User: How does this 67-residue minibinder sit on Txp40, an insecticidal toxin from Xenorhabdus?

Target: MVWVVDDERAEWAQIPRAAENKYDEWVRIIVENNRSPSDAARDIGDSNFKMLSGATELYTIRLSQRHRVLFTIDSVNEIVRVLQVGGHT

Starting design: DPGETPEEKREHMKKRAIRYIKLDLNKMKEVIDRIKKTGSKKKIATYIMLLNLATSQIKKHIKIVRQ

Predicted starting complex, target first:
Amino acid sequence: MVWVVDDERAEWAQIPRAAENKYDEWVRIIVENNRSPSDAARDIGDSNFKMLSGATELYTIRLSQRHRVLFTIDSVNEIVRVLQVGGHT
Amino acid sequence: DPGETPEEKREHMKKRAIRYIKLDLNKMKEVIDRIKKTGSKKKIATYIMLLNLATSQIKKHIKIVRQ
């Protein structure tokens, strides 16, 4: 199992350093420990991993009370494709 | 961050980019080891795609380090 994160085309809002650090830790756990995005969210705690209602295979985790990550999962190739970092919840 | 000078922000961005370069390099080493162990053409094609992705990400972060 080889997980990678592709955030090359992600839209970035301005976010506080604490939210940026949480995003970076989530990415590190996925890539370094080969953890799925949902498992990594559990590992960092308080991340509220969920699939968005009404959207096919669109997922989110919470970086703070106001900021989220929006992403898709290619489960066949084990790629997390990040669409947006810092979107408002 | 409030109170952060432009120079402090640039230094933070460079340090962060270096951490990501190290992360991608270590992932490439892991993928190369898996290529060596597999006889599956499908797995090799996927692993080459992952190497290309890691390469693209490293190039982006190098640009940040150079600024």

Advisor: The structures and binding effects here may be plausible, but all are computed, not measured. The binder's opening loop and the early part of helix 1 meet a charged patch formed by target Arg17, Glu20 and Asp24. Helix 1 continues along the target's helix, past Val27 and Val31, while binder helix 2 covers a nonpolar patch of target Val2, Val4 and Ile79. This design is the first template, meaning the best design so far, on which each change is made and against which it is judged.

User: What does the first step, binder Tyr47 to Trp, do?

Advisor: Predicted binding is essentially unchanged. On helix 2, the tyrosine only grazes target Val2, whereas the larger tryptophan rests against it. The added contact brings no clear benefit, so the template keeps Tyr47.

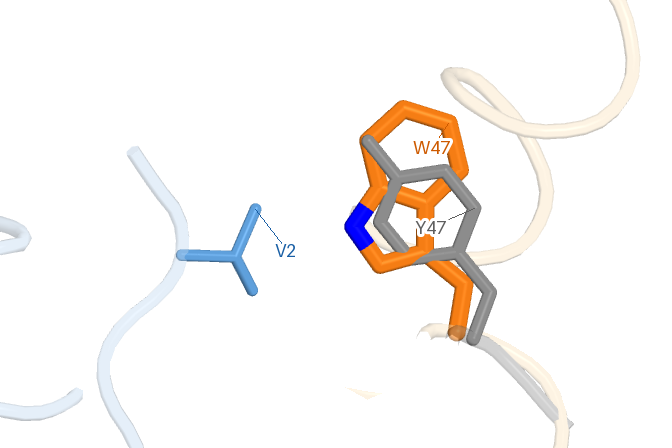
Binder Tyr47 to Trp beside target Val2, with the old side chain gray, the new one orange and target residues blue. Each close-up shows one of several predicted models, with close polar atoms joined by dashes; the description keeps to bonds found in a majority of the models.

User: And binder Tyr20 to Leu, in helix 1?

Advisor: Predicted affinity decreases sharply. The tyrosine hydrogen-bonds to target Asp24 and lies against both Asp24 and Val27. The variant cannot be placed reliably, so the cause is an inference: leucine is shorter and has no polar tip to offer the aspartate.

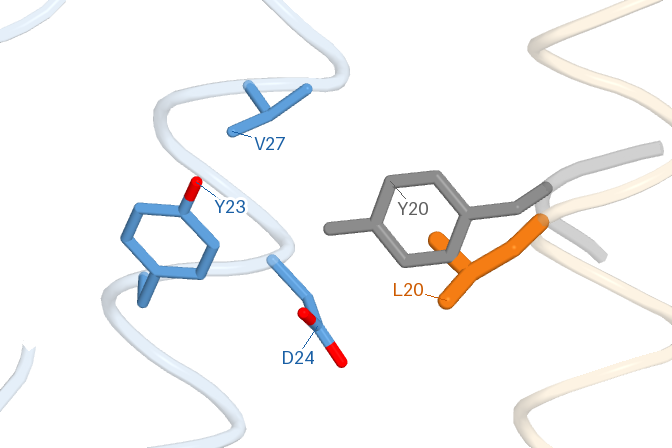
Binder Tyr20 to Leu, with target Tyr23, Asp24 and Val27.

User: What about Tyr20 to Ile?

Advisor: This too is expected to hurt badly, and no dependable binding mode emerges. Isoleucine likewise cannot hydrogen-bond to target Asp24, which suggests that a compact nonpolar group is not enough here. Tyr20 stays.

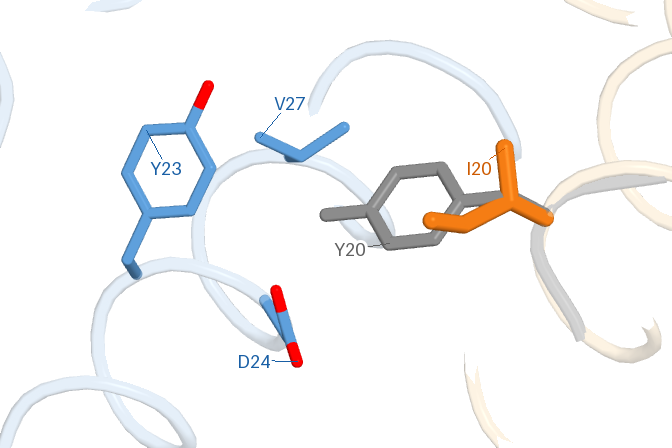
Binder Tyr20 to Ile, laid onto the template's pose near target Tyr23, Asp24 and Val27.

User: How does binder Arg16 to Tyr fare?

Advisor: It is computed to be highly unfavorable. From helix 1, the arginine lies against target Glu20 and Asp24 and forms salt bridges with both. The variant's position is uncertain, but a neutral ring presumably cannot replace that charge pairing.

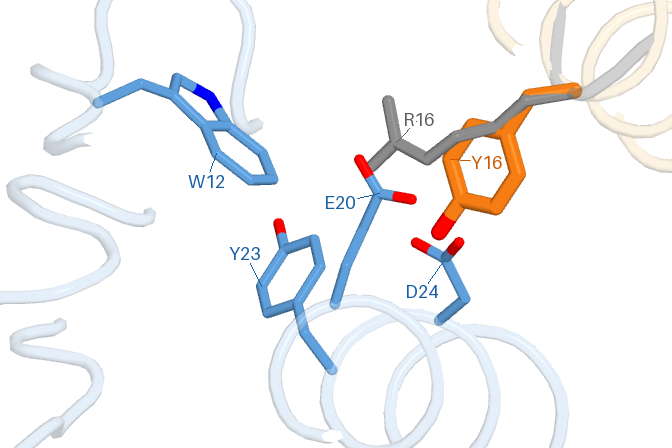
Binder Arg16 to Tyr, laid onto the template's pose among target Trp12, Glu20, Tyr23 and Asp24.

User: What follows from binder Glu4 to Gln, in the opening loop?

Advisor: The change is predicted to weaken binding greatly. The glutamate forms a salt bridge with target Arg17, and with glutamine the complex has no well-defined arrangement. Since glutamine is similar in size but neutral, the charge is probably what matters.

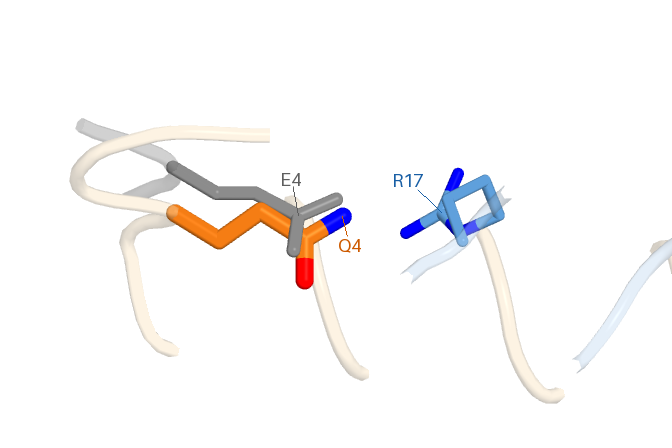
Binder Glu4 to Gln, with target Arg17.

User: And Glu4 to Lys?

Advisor: Predicted binding is much reduced, again without a trustworthy placement. Lysine would put a positive charge near target Arg17, plausibly turning attraction into repulsion. The template retains Glu4.

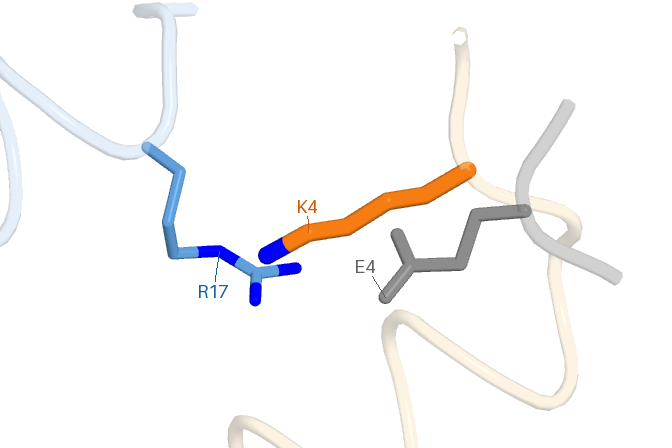
Binder Glu4 to Lys, overlaid on the template's pose beside target Arg17.

User: What happens with binder Lys27 to Val, in helix 1?

Advisor: Predicted affinity decreases. The lysine lies along target Val2, Val4 and Val31, and hydrogen-bonds to target Asn34 and the backbone of Trp3 and Val31. Valine keeps only the Val4 contact. Binder Glu30 also loses its hydrogen bond to target Asn34, and binder Leu50 its contact with target Val2. New packing, of binder Arg34 on target Met1 and binder Thr46 on target Asn77, apparently does not compensate.

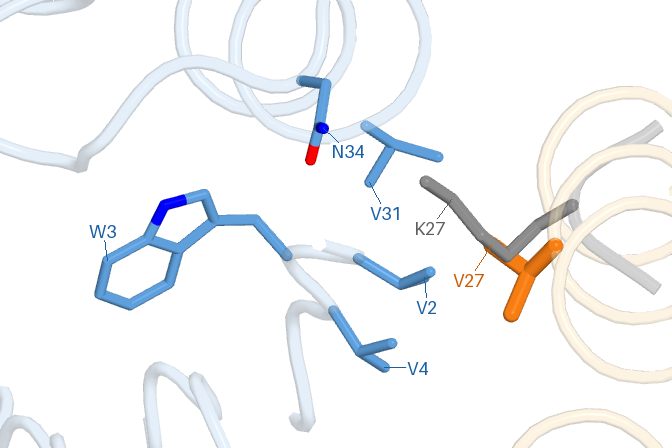
Binder Lys27 to Val, with target Val2, Trp3, Val4, Val31 and Asn34.

User: How about Lys27 to Asn?

Advisor: That is expected to hurt severely, and the variant's contacts cannot be assigned with confidence. Asparagine is polar but, like valine, short. The site seems to need lysine's reach, with a carbon chain passing the target's valines and an amine meeting its backbone. Lys27 stays.

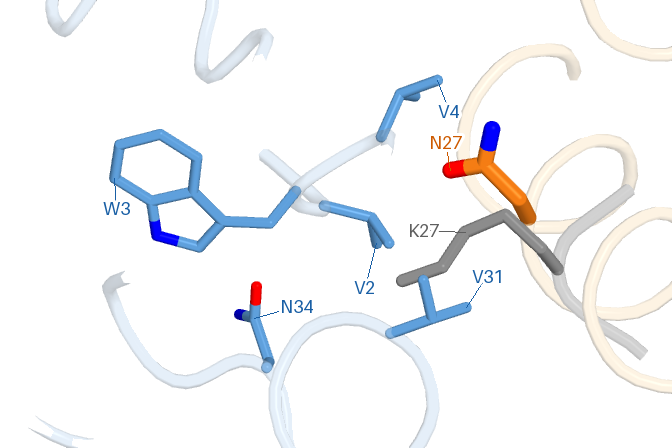
Binder Lys27 to Asn, with target Val2, Trp3, Val4, Val31 and Asn34.

User: What does binder Leu53 to Ile do in helix 2?

Advisor: It is predicted to strengthen binding, and this variant becomes the template. Isoleucine keeps leucine's contacts with target Val4 and Asp6 and adds Ile79. Nearby, binder Met49 now meets target Ile79 and binder Thr46 meets target Asn77, although binder Ser56 loses its hydrogen bond to target Glu8. Branching closer to the backbone may fit the surface of these target strands more snugly.

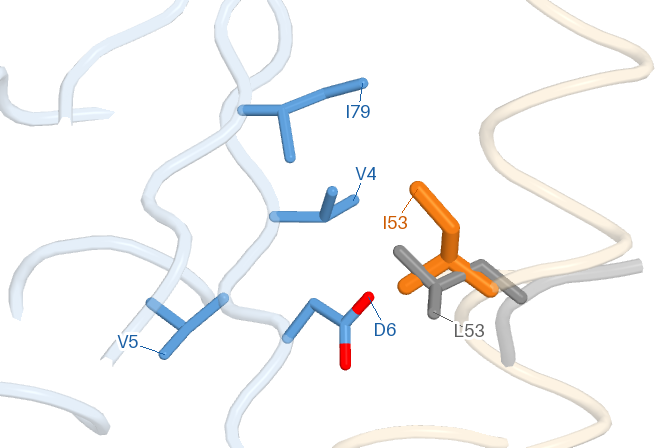
Binder Leu53 to Ile, with target Val4, Val5, Asp6 and Ile79.

User: On that template, what about binder Arg16 to Asn?

Advisor: Predicted binding is greatly reduced, with no reliable model of the complex. Short and neutral, asparagine is unlikely to span target Glu20 and Asp24 as the arginine does.

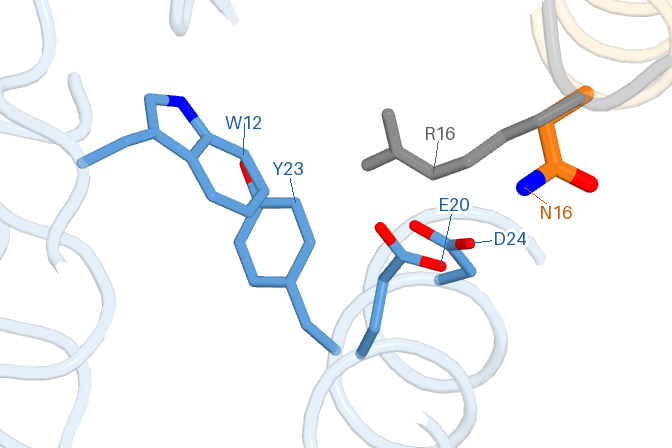
Binder Arg16 to Asn, laid onto the template's pose among target Trp12, Glu20, Tyr23 and Asp24.

User: And binder Asp1 to Trp, at the chain's tip?

Advisor: Predicted affinity stays about level, so the change is not carried forward. The aspartate forms a salt bridge with target Arg17 and hydrogen-bonds to its backbone, while tryptophan finds no lasting partner. Chain ends are often mobile, which may be why losing these contacts costs so little.

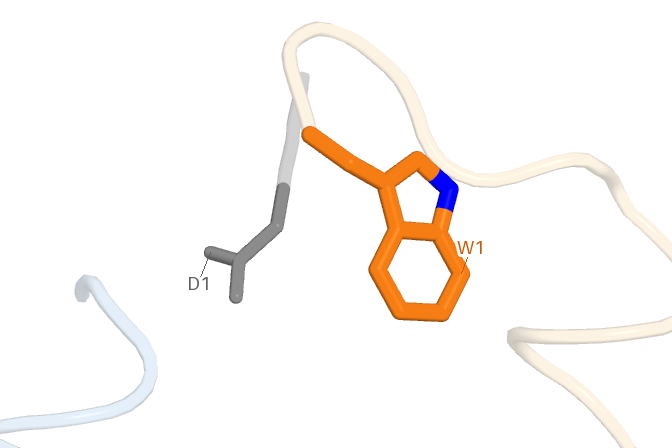
Binder Asp1 to Trp, with the old binder laid onto the new pose and no target residue near enough to draw.

User: How does binder Arg16 to His come out?

Advisor: It is computed to be strongly unfavorable, and the binder's placement becomes unclear. Histidine is shorter than arginine and mostly uncharged at neutral pH. Together with tyrosine and asparagine, it suggests that target Glu20 and Asp24 call for a long, positive partner.

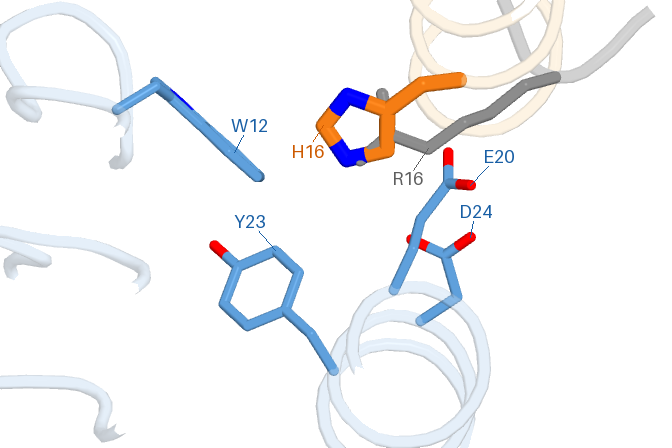
Binder Arg16 to His, with target Trp12, Glu20, Tyr23 and Asp24.

User: What about binder Glu4 to Met?

Advisor: Predicted affinity decreases steeply, and no convincing arrangement appears. Methionine has length but no charge to pair with target Arg17. As with glutamine and lysine, the missing negative charge is the likely cause.

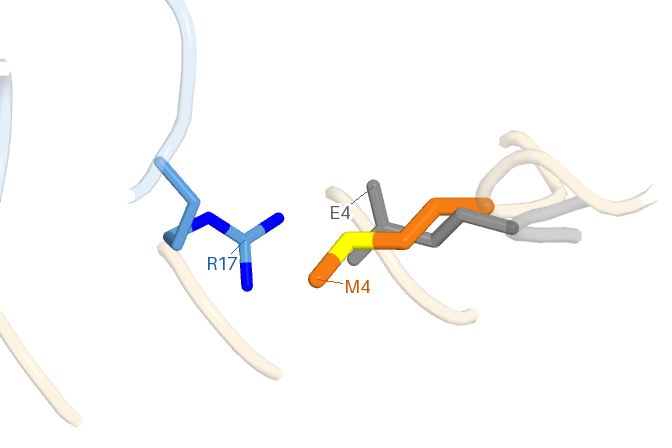
Binder Glu4 to Met, overlaid on the template's pose beside target Arg17.

User: The next step is binder Tyr20 to Arg. What happens?

Advisor: Predicted binding is roughly unchanged, and Tyr20 remains in the template. Arginine gives up target Asp24 but still lies against Val27, and it reaches target Asp7 for a salt bridge and the Val5 backbone for a hydrogen bond. Binder Ser56 and Lys60 gain hydrogen bonds to target Glu8, the latter to its backbone. Meanwhile binder Met49 leaves target Ile79, and binder Lys60 loses its salt bridge with target Asp7. Gains and losses appear to cancel.

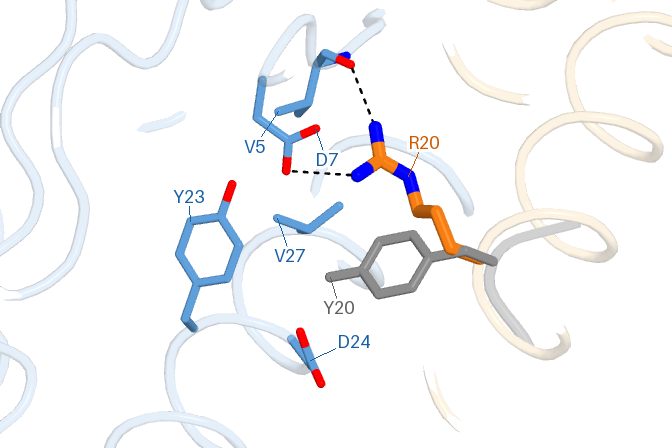
Binder Tyr20 to Arg, with target Val5, Asp7, Tyr23, Asp24 and Val27.

User: And binder Lys60 to Glu, in helix 2?

Advisor: This change is expected to hurt, so it is left out. The lysine pairs with target Asp7, whereas glutamate sits against target Glu8, bringing negative charges together. That probably outweighs the new hydrogen bonds from binder Arg34 to the backbone of target Met1 and from binder Ser56 to target Glu8.

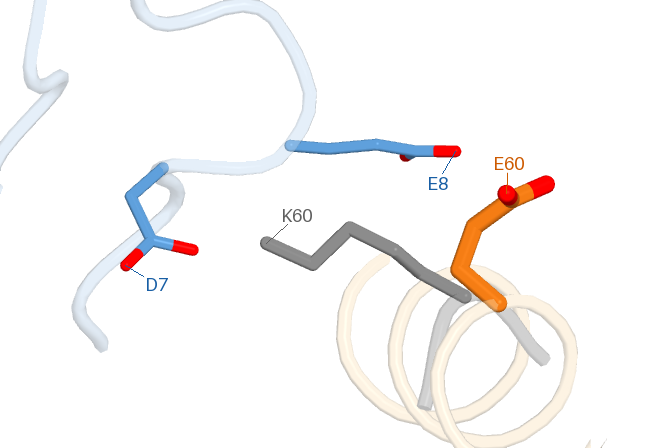
Binder Lys60 to Glu, with target Asp7 and Glu8.

User: What does binder Gln57 to Leu do, on the same helix?

Advisor: Predicted affinity increases, and Leu57 joins Ile53 in the template. The glutamine only skims target Val5 through Glu8, while leucine settles against Glu8, perhaps along the carbon part of that residue. Binder Lys60 loses its salt bridge with target Asp7, but closer packing and leucine's preference for helices may more than repay it.

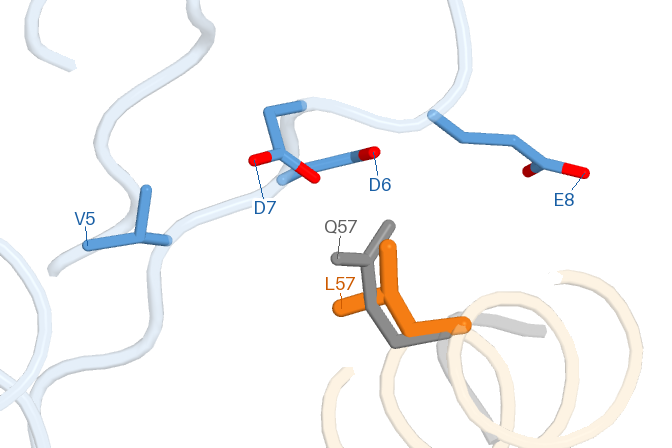
Binder Gln57 to Leu, with target Val5, Asp6, Asp7 and Glu8.

User: How about binder Tyr20 to Gln?

Advisor: It is predicted to weaken binding greatly. Glutamine hardly reaches target Asp24, losing tyrosine's hydrogen bond there and its packing against target Val27. The salt bridge between binder Arg16 and target Glu20 also goes. Of the residues tried here, only tyrosine and arginine hold up, suggesting a need for both long reach and a polar tip.

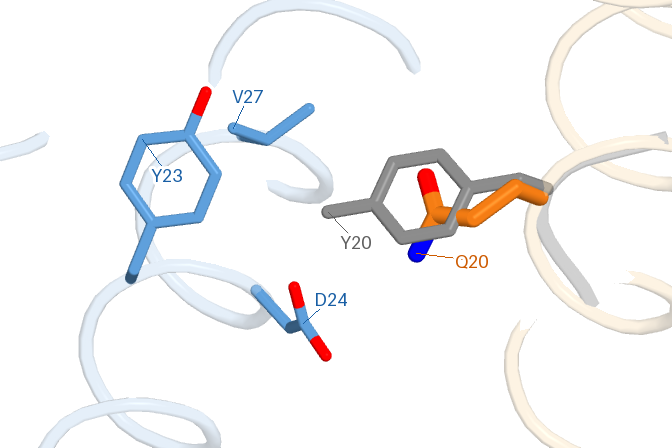
Binder Tyr20 to Gln, with target Tyr23, Asp24 and Val27.

User: Which design is best overall?

Advisor: It is the template carrying Leu53 to Ile and Gln57 to Leu. Its predicted binding is much improved over the start, and its interface is modelled with confidence.

Final design: DPGETPEEKREHMKKRAIRYIKLDLNKMKEVIDRIKKTGSKKKIATYIMLLNIATSLIKKHIKIVRQ

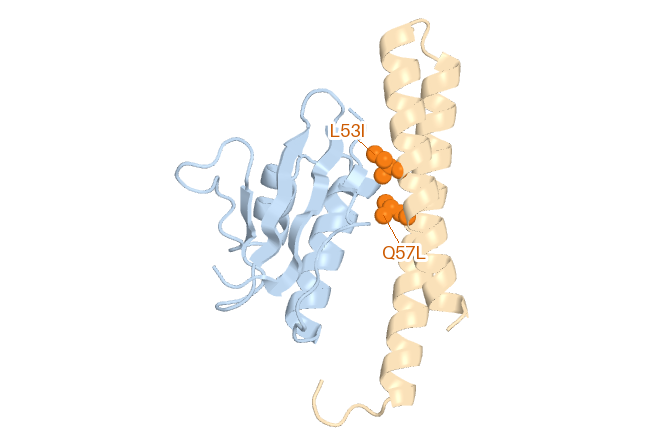
The whole final complex, with the target pale blue, the binder pale orange and the changed binder side chains, Ile53 and Leu57, as orange spheres.

User: So what does this target want from a binder?

Advisor: At the charged patch, the predictions favor matching charges: binder Glu4 for target Arg17, and binder Arg16 for target Glu20 and Asp24. Along helix 1 they favor long side chains that both pack and hydrogen-bond, namely tyrosine or arginine at binder position 20, over target Val27, and lysine at binder position 27, reaching the target's backbone. On helix 2 they favor close nonpolar packing, with binder Ile53 against target Val4 and Ile79, and binder Leu57 against target Glu8. Tryptophan at binder position 1 or 47 makes little predicted difference.

The predictions argue against removing or reversing the charge at binder position 4, neutralizing position 16, shortening the side chains at positions 20 and 27, and placing an acid at position 60 beside target Asp7 and Glu8.